Mutating an antibody Fv against a bacterial DUF5615 domain-containing protein

Target, the DUF5615 domain-containing protein: MKILFDEDVPWKLFRWFPHHDVQSVVGREWGGVKNGALLQLIEQEGFDVFLTGDKNMSDQQRLSGRPFAVLVLSAINWPVIRPHVSKRVAAIESSGPGTVTVVECGEFQKRRR

Starting Fv, numbered sequentially along each chain: VH: EVQLQQSGPELVKPGASVKMSCKASGYILYDVYFHWVKQKPGQGLEWIGYINPVTGITKYNEKFKGKATLTSDKSSSTAYMELSSLTSEDSAVYYCAREFLLRYWGQGTLVTVSA VL: DIVMTQSPATLSVTPGDRVSLSCRASQSINISLHWYRQKSHESPRLLIKYASIRISGIPSRFSGSGSGSDFTLSINSVEPEDVGVYYCQNTTNSTVTFGSGTKLEIK

A model of the two together, with the target as the first chain:
Amino acid sequence: MKILFDEDVPWKLFRWFPHHDVQSVVGREWGGVKNGALLQLIEQEGFDVFLTGDKNMSDQQRLSGRPFAVLVLSAINWPVIRPHVSKRVAAIESSGPGTVTVVECGEFQKRRR
Amino acid sequence: EVQLQQSGPELVKPGASVKMSCKASGYILYDVYFHWVKQKPGQGLEWIGYINPVTGITKYNEKFKGKATLTSDKSSSTAYMELSSLTSEDSAVYYCAREFLLRYWGQGTLVTVSA
Amino acid sequence: DIVMTQSPATLSVTPGDRVSLSCRASQSINISLHWYRQKSHESPRLLIKYASIRISGIPSRFSGSGSGSDFTLSINSVEPEDVGVYYCQNTTNSTVTFGSGTKLEIK
């Protein structure tokens, strides 16, 4: 699968997907690209999965039906999410296009924004 | 700062193979792209492909499939390109470049194919 | 299969001139178009990413515009240091294609 990490996802997590093509919004230098254009670029570039910590992305009405899955991490702090890594792998590998899923990976009080 | 040091010039005969290297120094957080680019003297840039230096996953320009082979050694932060079955059309400068948008470039490796 | 066409092939100018370099894609590439300059005997340098976003450290006289299939690099007031070959680059579908280049010269 071709997997895109949002900028708030700890890059270290890529090590748990050795058989997937993992890329990053930051590594693609998509900084400065407007939000609407971002989703279009994700689709155009053929990503299967968009992994994000942005809980606003859990709104299935806005994101359902796209040719990629959106997975929203419940936490993004590396020490918090590290014990739950196997669950994240399983959720990504089982995800399908047009879905929006929250991946439970612990609790962290810091809000993304 | 990221720096890319390429191996020295090569003078080779037609039909031979050559393997060149590109050693990265400095830190790249998103370490997914080692590109290779060909430039014949006085001509434009031609993308050969990339390798992910962590996973070994490659993508090639179709024109270079069977001509170029990309490999990497993670422990030495070095990427390699091998060109096979050399002809005069392979005489060029070969650049390595890092990051998705080719932010960091090596100095180039001159390959000269002559009888 | 995307062809990048640059024009003109050579552009001869006087310092202070405003210039425009054209790049056209054979099909829509959205904003996945980038601009490089290569000075004589040097490696290329990235100037503009995603059609219009200037790279840090690039002088403000450089600007980019366009989307879809037609793109322009503008230099507001050309300086002697701007001599070189300018390449546009498509990165759609993680496949890199360069245009043929525009050589910028000082008269």
């Amino acid at each position: 699968m071709k997997i895109l990490f949002d900028e708030d996802v700890p890059w270290k997590l890529f090590r748990w997907f050795p058989h997937h093509d993992v890329q990053s919004v930051v590594g693609r230098e998509w900084g400065g690209v407007k939000n609407g254009a971002l989703l279009q670029l994700i689709e155009q570039e053929g990503f299967d999965v968009f992994l994000t910590g942005d809980k606003n992305m859990s709104d299935q009405q806005r994101l359902s039906g796209r040719p990629f899955a959106v997975l929203v991490l419940s936490a993004i702090n590396w020490p918090v999410i590290r014990p739950h890594v196997s669950k994240r792998v399983a959720a990504i590998e089982s995800s399908g296009p047009g879905t929006v899923t929250v991946v439970e990976c612990g609790e962290f009080q810091k809000r993304r924004r | 700062e990221v720096q890319l040091q390429q191996s020295g010039p090569e003078l080779v005969k037609p039909g031979a193979s050559v393997k060149m290297s590109c050693k990265a120094s400095g830190y790249i957080l998103y370490d997914v792209y080692f590109h290779w680019v060909k430039q014949k003297p006085g001509q434009g840039l031609e993308w050969i492909g990339y390798i992910n230096p962590v996973t070994g996953i490659t993508k090639y320009n179709e024109k270079f499939k069977g001509k170029a082979t990309l490999t990497s050694d993670k422990s030495s932060s070095t990427a390699y390109m091998e060109l096979s079955s050399l002809t005069s059309e392979d005489s060029a400068v070969y650049y390595c470049a890092r990051e998705f948008l080719l932010r960091y470039w090596g100095q180039g490796t001159l390959v000269t194919v002559s009888a | 299969d995307i062809v990048m066409t640059q024009s003109p092939a050579t552009l001869s100018v006087t310092p202070g001139d405003r210039v425009s370099l054209s790049c056209r894609a054979s099909q829509s590439i959205n904003i996945s178009l980038h601009w490089y300059r290569q000075k004589s005997h040097e490696s290329p340098r990235l100037l503009i990413k995603y059609a219009s976003i200037r790279i840090s450290g690039i002088p403000s006289r450089f600007s980019g515009s366009g989307s879809g299939s037609d793109f322009t690099l503008s230099i507001n007031s050309v300086e002697p240091e701007d001599v070189g070959v300018y390449y546009c680059q498509n990165t759609t579908n993680s496949t890199v294609t360069f245009g043929s280049g525009t050589k910028l010269e000082i008269k």

All structures and binding effects here are model predictions and may differ from what experiments would show.

In the first trial, with VH D31→M and VH N52→Y, the binder's predicted hold on the target was stronger. Neither original residue had made a steady contact. VH M31, in CDR-H1, packed against target W11 and V26, while VH Y52, in CDR-H2, lay against target Q23 and hydrogen-bonded to the backbone of V22. The longer side chains probably reached surface the short polar ones had missed, though their separate contributions are unknown. This variant became the reference.

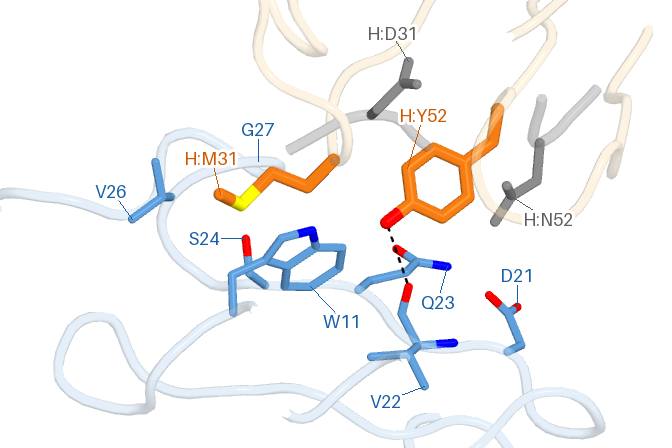
VH D31→M and VH N52→Y near target W11, V22, Q23 and V26, with old side chains gray, new ones orange and target residues blue. The close-ups each come from a single predicted structure, whose polar contacts are dashed; only those that persist from model to model count as bonds in the text.

Once VH R103→Y was in the sequence, predicted affinity was lower. In the reference this CDR-H3 arginine only grazed target E29, as did the tyrosine. It had formed a salt bridge with E29 in the starting design, however, so positive charge near that glutamate may have been useful. I would not have expected the loss from this trial's direct contacts alone.

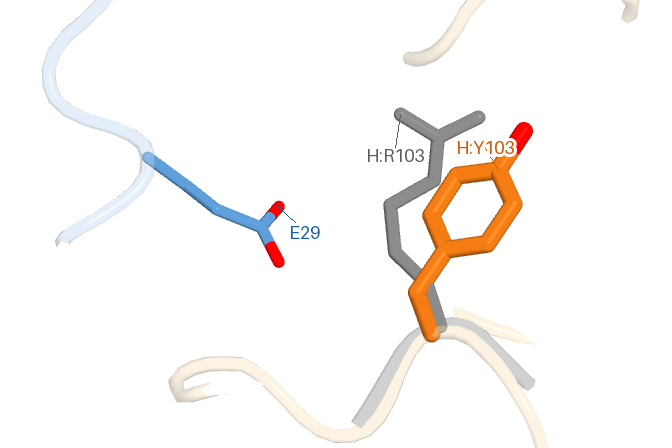
VH R103→Y beside target E29.

The model suggested that VL K49→L with VL T92→I greatly hindered recognition of the target. VL K49, a framework residue, had hydrogen-bonded to the backbone of target E29 and G31, whereas leucine, with no side-chain donor, merely rested against E29. In CDR-L3, VL I92 packed on target Q44 as the threonine had. The lost lysine bonds are the likelier cause, but the pair was not separated.

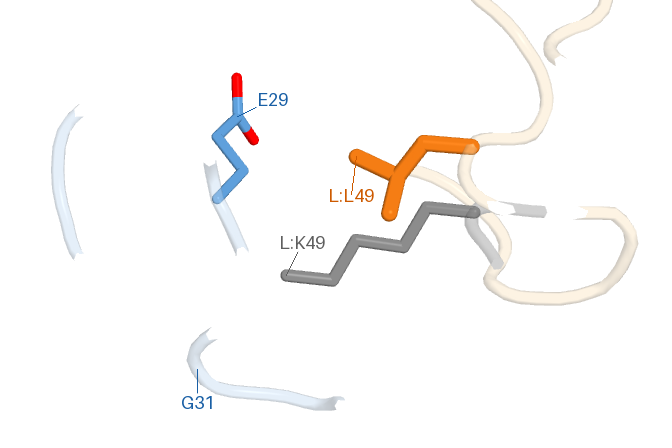
VL K49→L beside target E29 and G31.

I'd call VH Y33→W a predicted winner for binding. The CDR-H1 tyrosine had hydrogen-bonded to target Q23 and R28; tryptophan gave up those bonds and packed against Q23, G27 and R28. A broad indole can lie over a glycine and along the stems of long polar side chains, which apparently outweighed the hydroxyl's bonds. The mutation joined the reference.

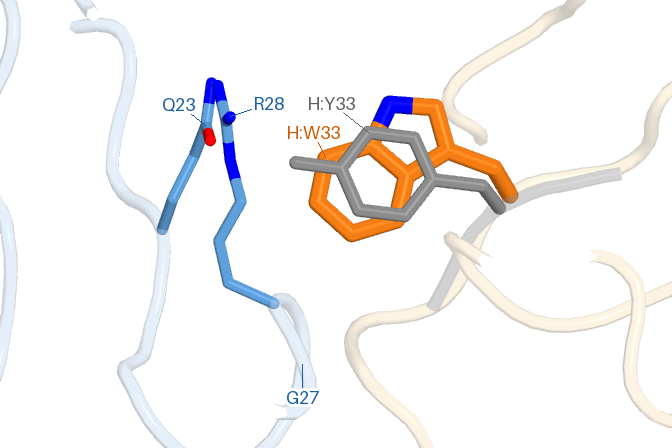
VH Y33→W against target Q23, G27 and R28.

Per the model, VH V54→N with VH F100→D probably lowered affinity a great deal. VH V54, in CDR-H2, had packed on target W11 and F14, but asparagine left those rings and only brushed V22. In CDR-H3, VH D100 kept the phenylalanine's contact with target R28 and added a salt bridge, while VL S94 lost its hydrogen bond to that arginine. The new ion pair seemingly could not make up for removing two hydrophobic side chains, although I cannot divide the blame.

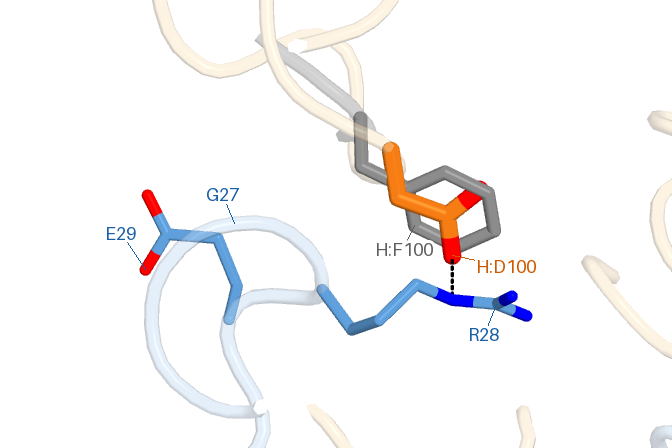
VH F100→D near target G27, R28 and E29.

Here is what VL N93→R did: it left predicted affinity about the same. Both residues hydrogen-bonded to target E45 through their own CDR-L3 backbone, which may explain why the side chain mattered little. The arginine formed no salt bridge, and the reference kept its asparagine.

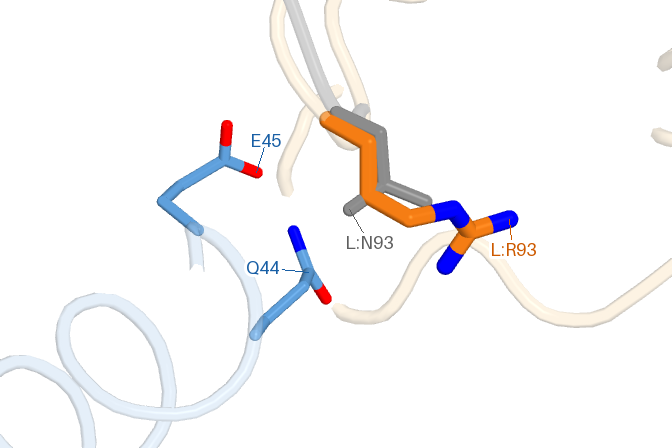
VL N93→R near target Q44 and E45.

In the VH Y30→D variant, the predicted hold on the target was essentially unchanged. The CDR-H1 tyrosine had packed on target F14, and the aspartate touched W11 instead. Tolerance of so different a side chain suggested that this position contributed little. The tyrosine stayed.

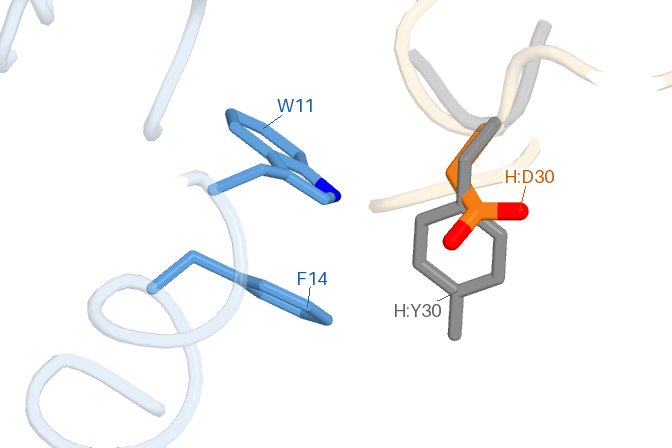
VH Y30→D beside target W11 and F14.

With VL T92→Y in place, computed affinity was higher. Both side chains packed on target Q44, in a helix, so the contacts alone did not explain the gain. A flat ring may cover the glutamine more fully than a small branched side chain can. VL Y92 was carried into the reference.

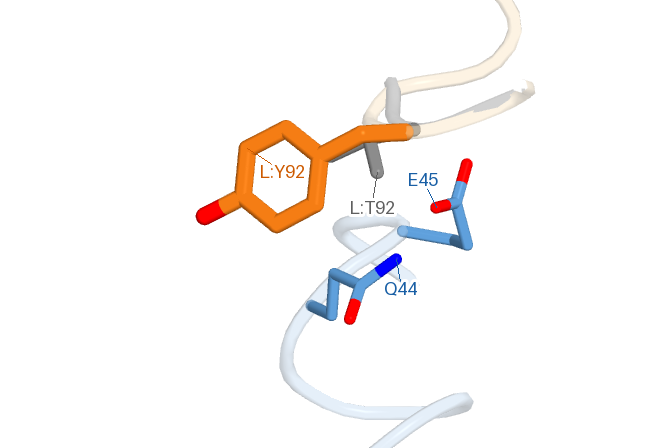
VL T92→Y near target Q44 and E45.

The model suggested that VL T91→V severely hindered recognition. This CDR-L3 threonine had scarcely reached target E45, and the valine actually gained a backbone hydrogen bond to target Q44. Elsewhere, though, VL N30 lost its bond to Q44, VL I31 came off target L41, and VL I53 came off target V33. Since valine is nearly the same shape as threonine, I suspect the hydroxyl helped position the VL loops.

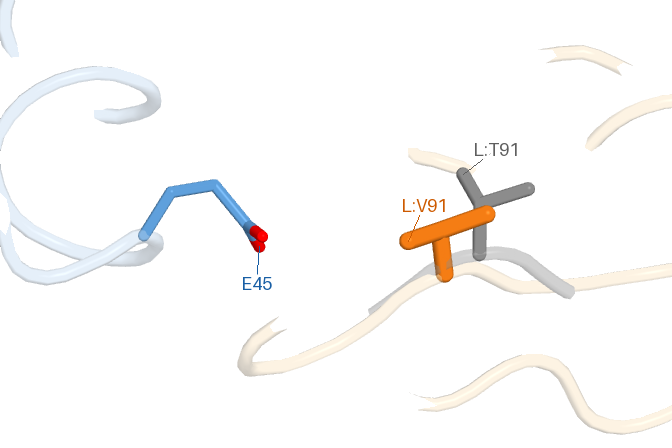
VL T91→V near target E45.

I'd count VL S94→Y a loser for predicted binding. The CDR-L3 serine had hydrogen-bonded to target R28 and E45. Tyrosine kept the R28 bond and its backbone bond to E45, added bonds to target K2 and Q23, and packed on K2, R28 and E45, but lost the side-chain bond to E45. The richer contacts did not account for the result; perhaps burying charged groups under a ring cost more than it returned.

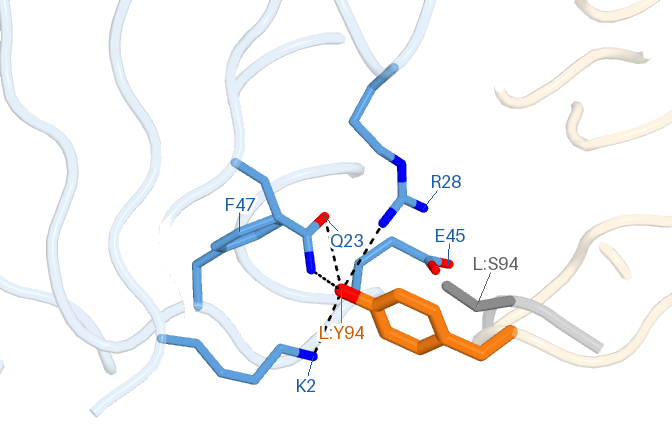
VL S94→Y among target K2, Q23, R28, E45 and F47.

According to the model, VH L101→Y with VL S32→H probably reduced affinity sharply. VH L101, in CDR-H3, had packed on target E29 and bonded to it through the binder's backbone, while VL S32, in CDR-L1, had hydrogen-bonded to target Q44. The variant could not be placed reliably on the target, so its contacts were unknown. Either ring, or both, may have been too bulky.

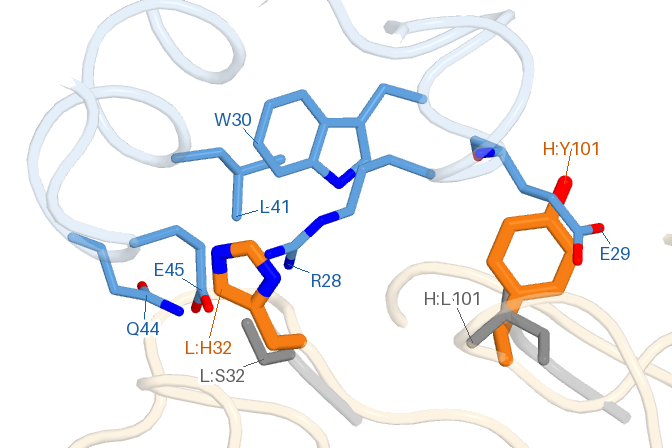
VH L101→Y and VL S32→H near target E29, L41 and Q44, with the variant laid onto the reference's pose.

As for VH Y52→D, it lowered predicted affinity. The tyrosine's packing on target Q23 and its bond to the V22 backbone disappeared, leaving a carboxylate close to target D21. Lost contact and charge repulsion plausibly both contributed. This supported a role for VH Y52 in the first trial's gain, though aspartate is a harsher test than the original asparagine.

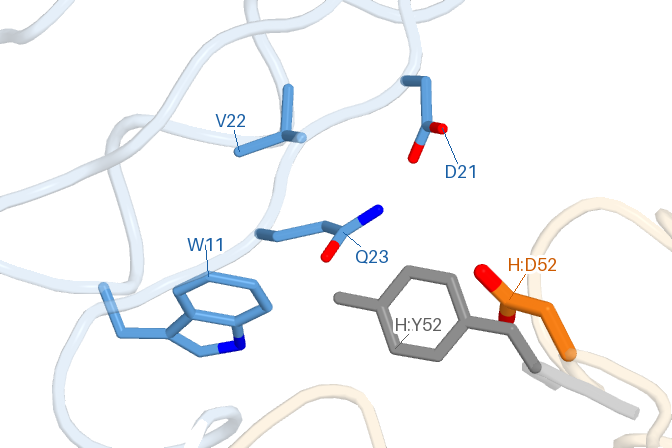
VH Y52→D near target W11, D21, V22 and Q23.

In the variant with VH W33→D and VL T91→N, the modelled hold was far weaker. Aspartate made no steady contact where tryptophan had covered target Q23, G27 and R28. VL N91, like the threonine, hardly touched target E45, and VL I53 again left target V33. Losing the indole is the obvious suspect, but VL T91 had already proved sensitive, so either mutation could have been costly.

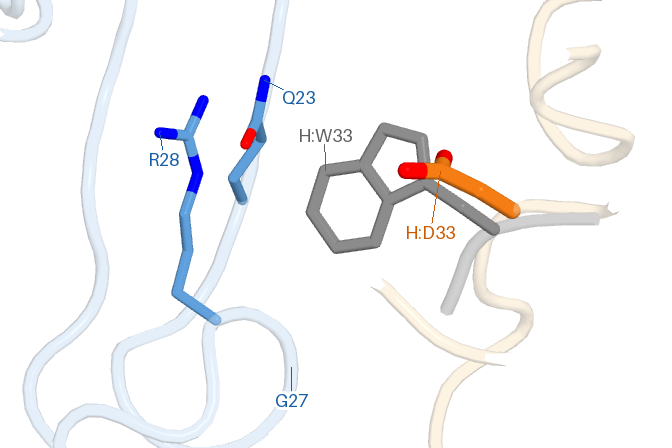
VH W33→D near target Q23, G27 and R28.

Once VH Y30→F was introduced, expected affinity was about the same. The tyrosine had packed on target W11 in this reference, and phenylalanine reached both W11 and F14. Meanwhile VH V54 lost W11 and VH L101 lost its backbone bond to target E29. Those two contacts had also vanished in several weaker variants, so their loss was a poor guide to outcome. The reference was retained.

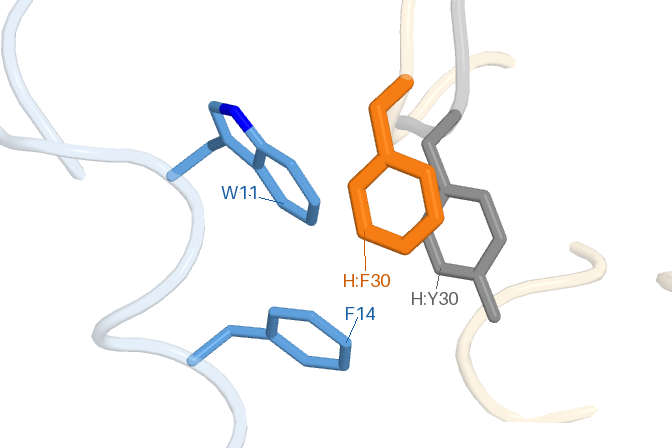
VH Y30→F beside target W11 and F14.

The model suggested that VL S32→I strongly hindered recognition. Serine's hydrogen bond to target Q44 gave way to packing on target L41, but VL I31 lost its own contact with L41, and VH W33 lost target R28. One hydrophobic contact had thus replaced another at the price of a polar bond. Together with the histidine variant, this hinted that the site needs a small polar residue.

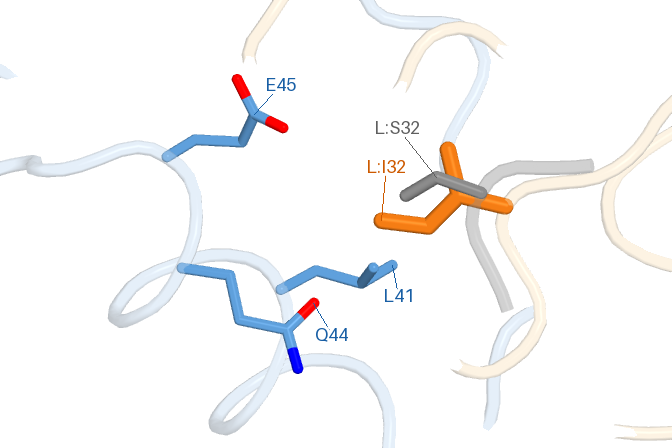
VL S32→I near target L41, Q44 and E45.

The best design carried VH D31→M, VH Y33→W, VH N52→Y and VL T92→Y, and was predicted to bind far better than the start, with a confidently modelled interface.

Its sequence: VH: EVQLQQSGPELVKPGASVKMSCKASGYILYMVWFHWVKQKPGQGLEWIGYIYPVTGITKYNEKFKGKATLTSDKSSSTAYMELSSLTSEDSAVYYCAREFLLRYWGQGTLVTVSA VL: DIVMTQSPATLSVTPGDRVSLSCRASQSINISLHWYRQKSHESPRLLIKYASIRISGIPSRFSGSGSGSDFTLSINSVEPEDVGVYYCQNTYNSTVTFGSGTKLEIK

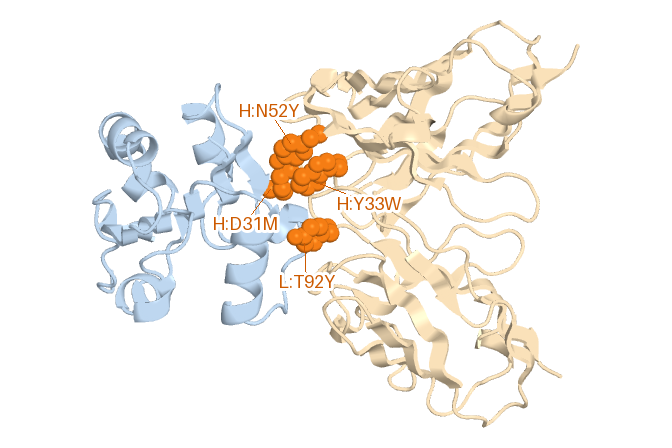
The whole final complex, with the target pale blue, the binder pale orange and side chains that differ from the start as orange spheres.

For this target, the predictions favor broad aromatic side chains over its polar surface: tryptophan at VH 33 across target Q23, G27 and R28, tyrosine at VH 52 along V22 and Q23, and tyrosine at VL 92 on Q44. They also favor hydrophobic VH M31 and V54 at target W11, VH F100 on R28 and VH L101 on E29, although these were only changed in pairs. Around target E29 they favor keeping VH R103 and, on paired evidence, the backbone-binding VL K49.

Near target Q44 and E45, the preference was for small hydroxyl-bearing residues at VL S32, T91 and S94, while VH 30 and VL 93 tolerated the substitutions tried. The predictions argue against enlarging those small residues or stripping their hydroxyls, placing an acid near target D21, and trading aromatic packing for aspartate, even where it gains a salt bridge.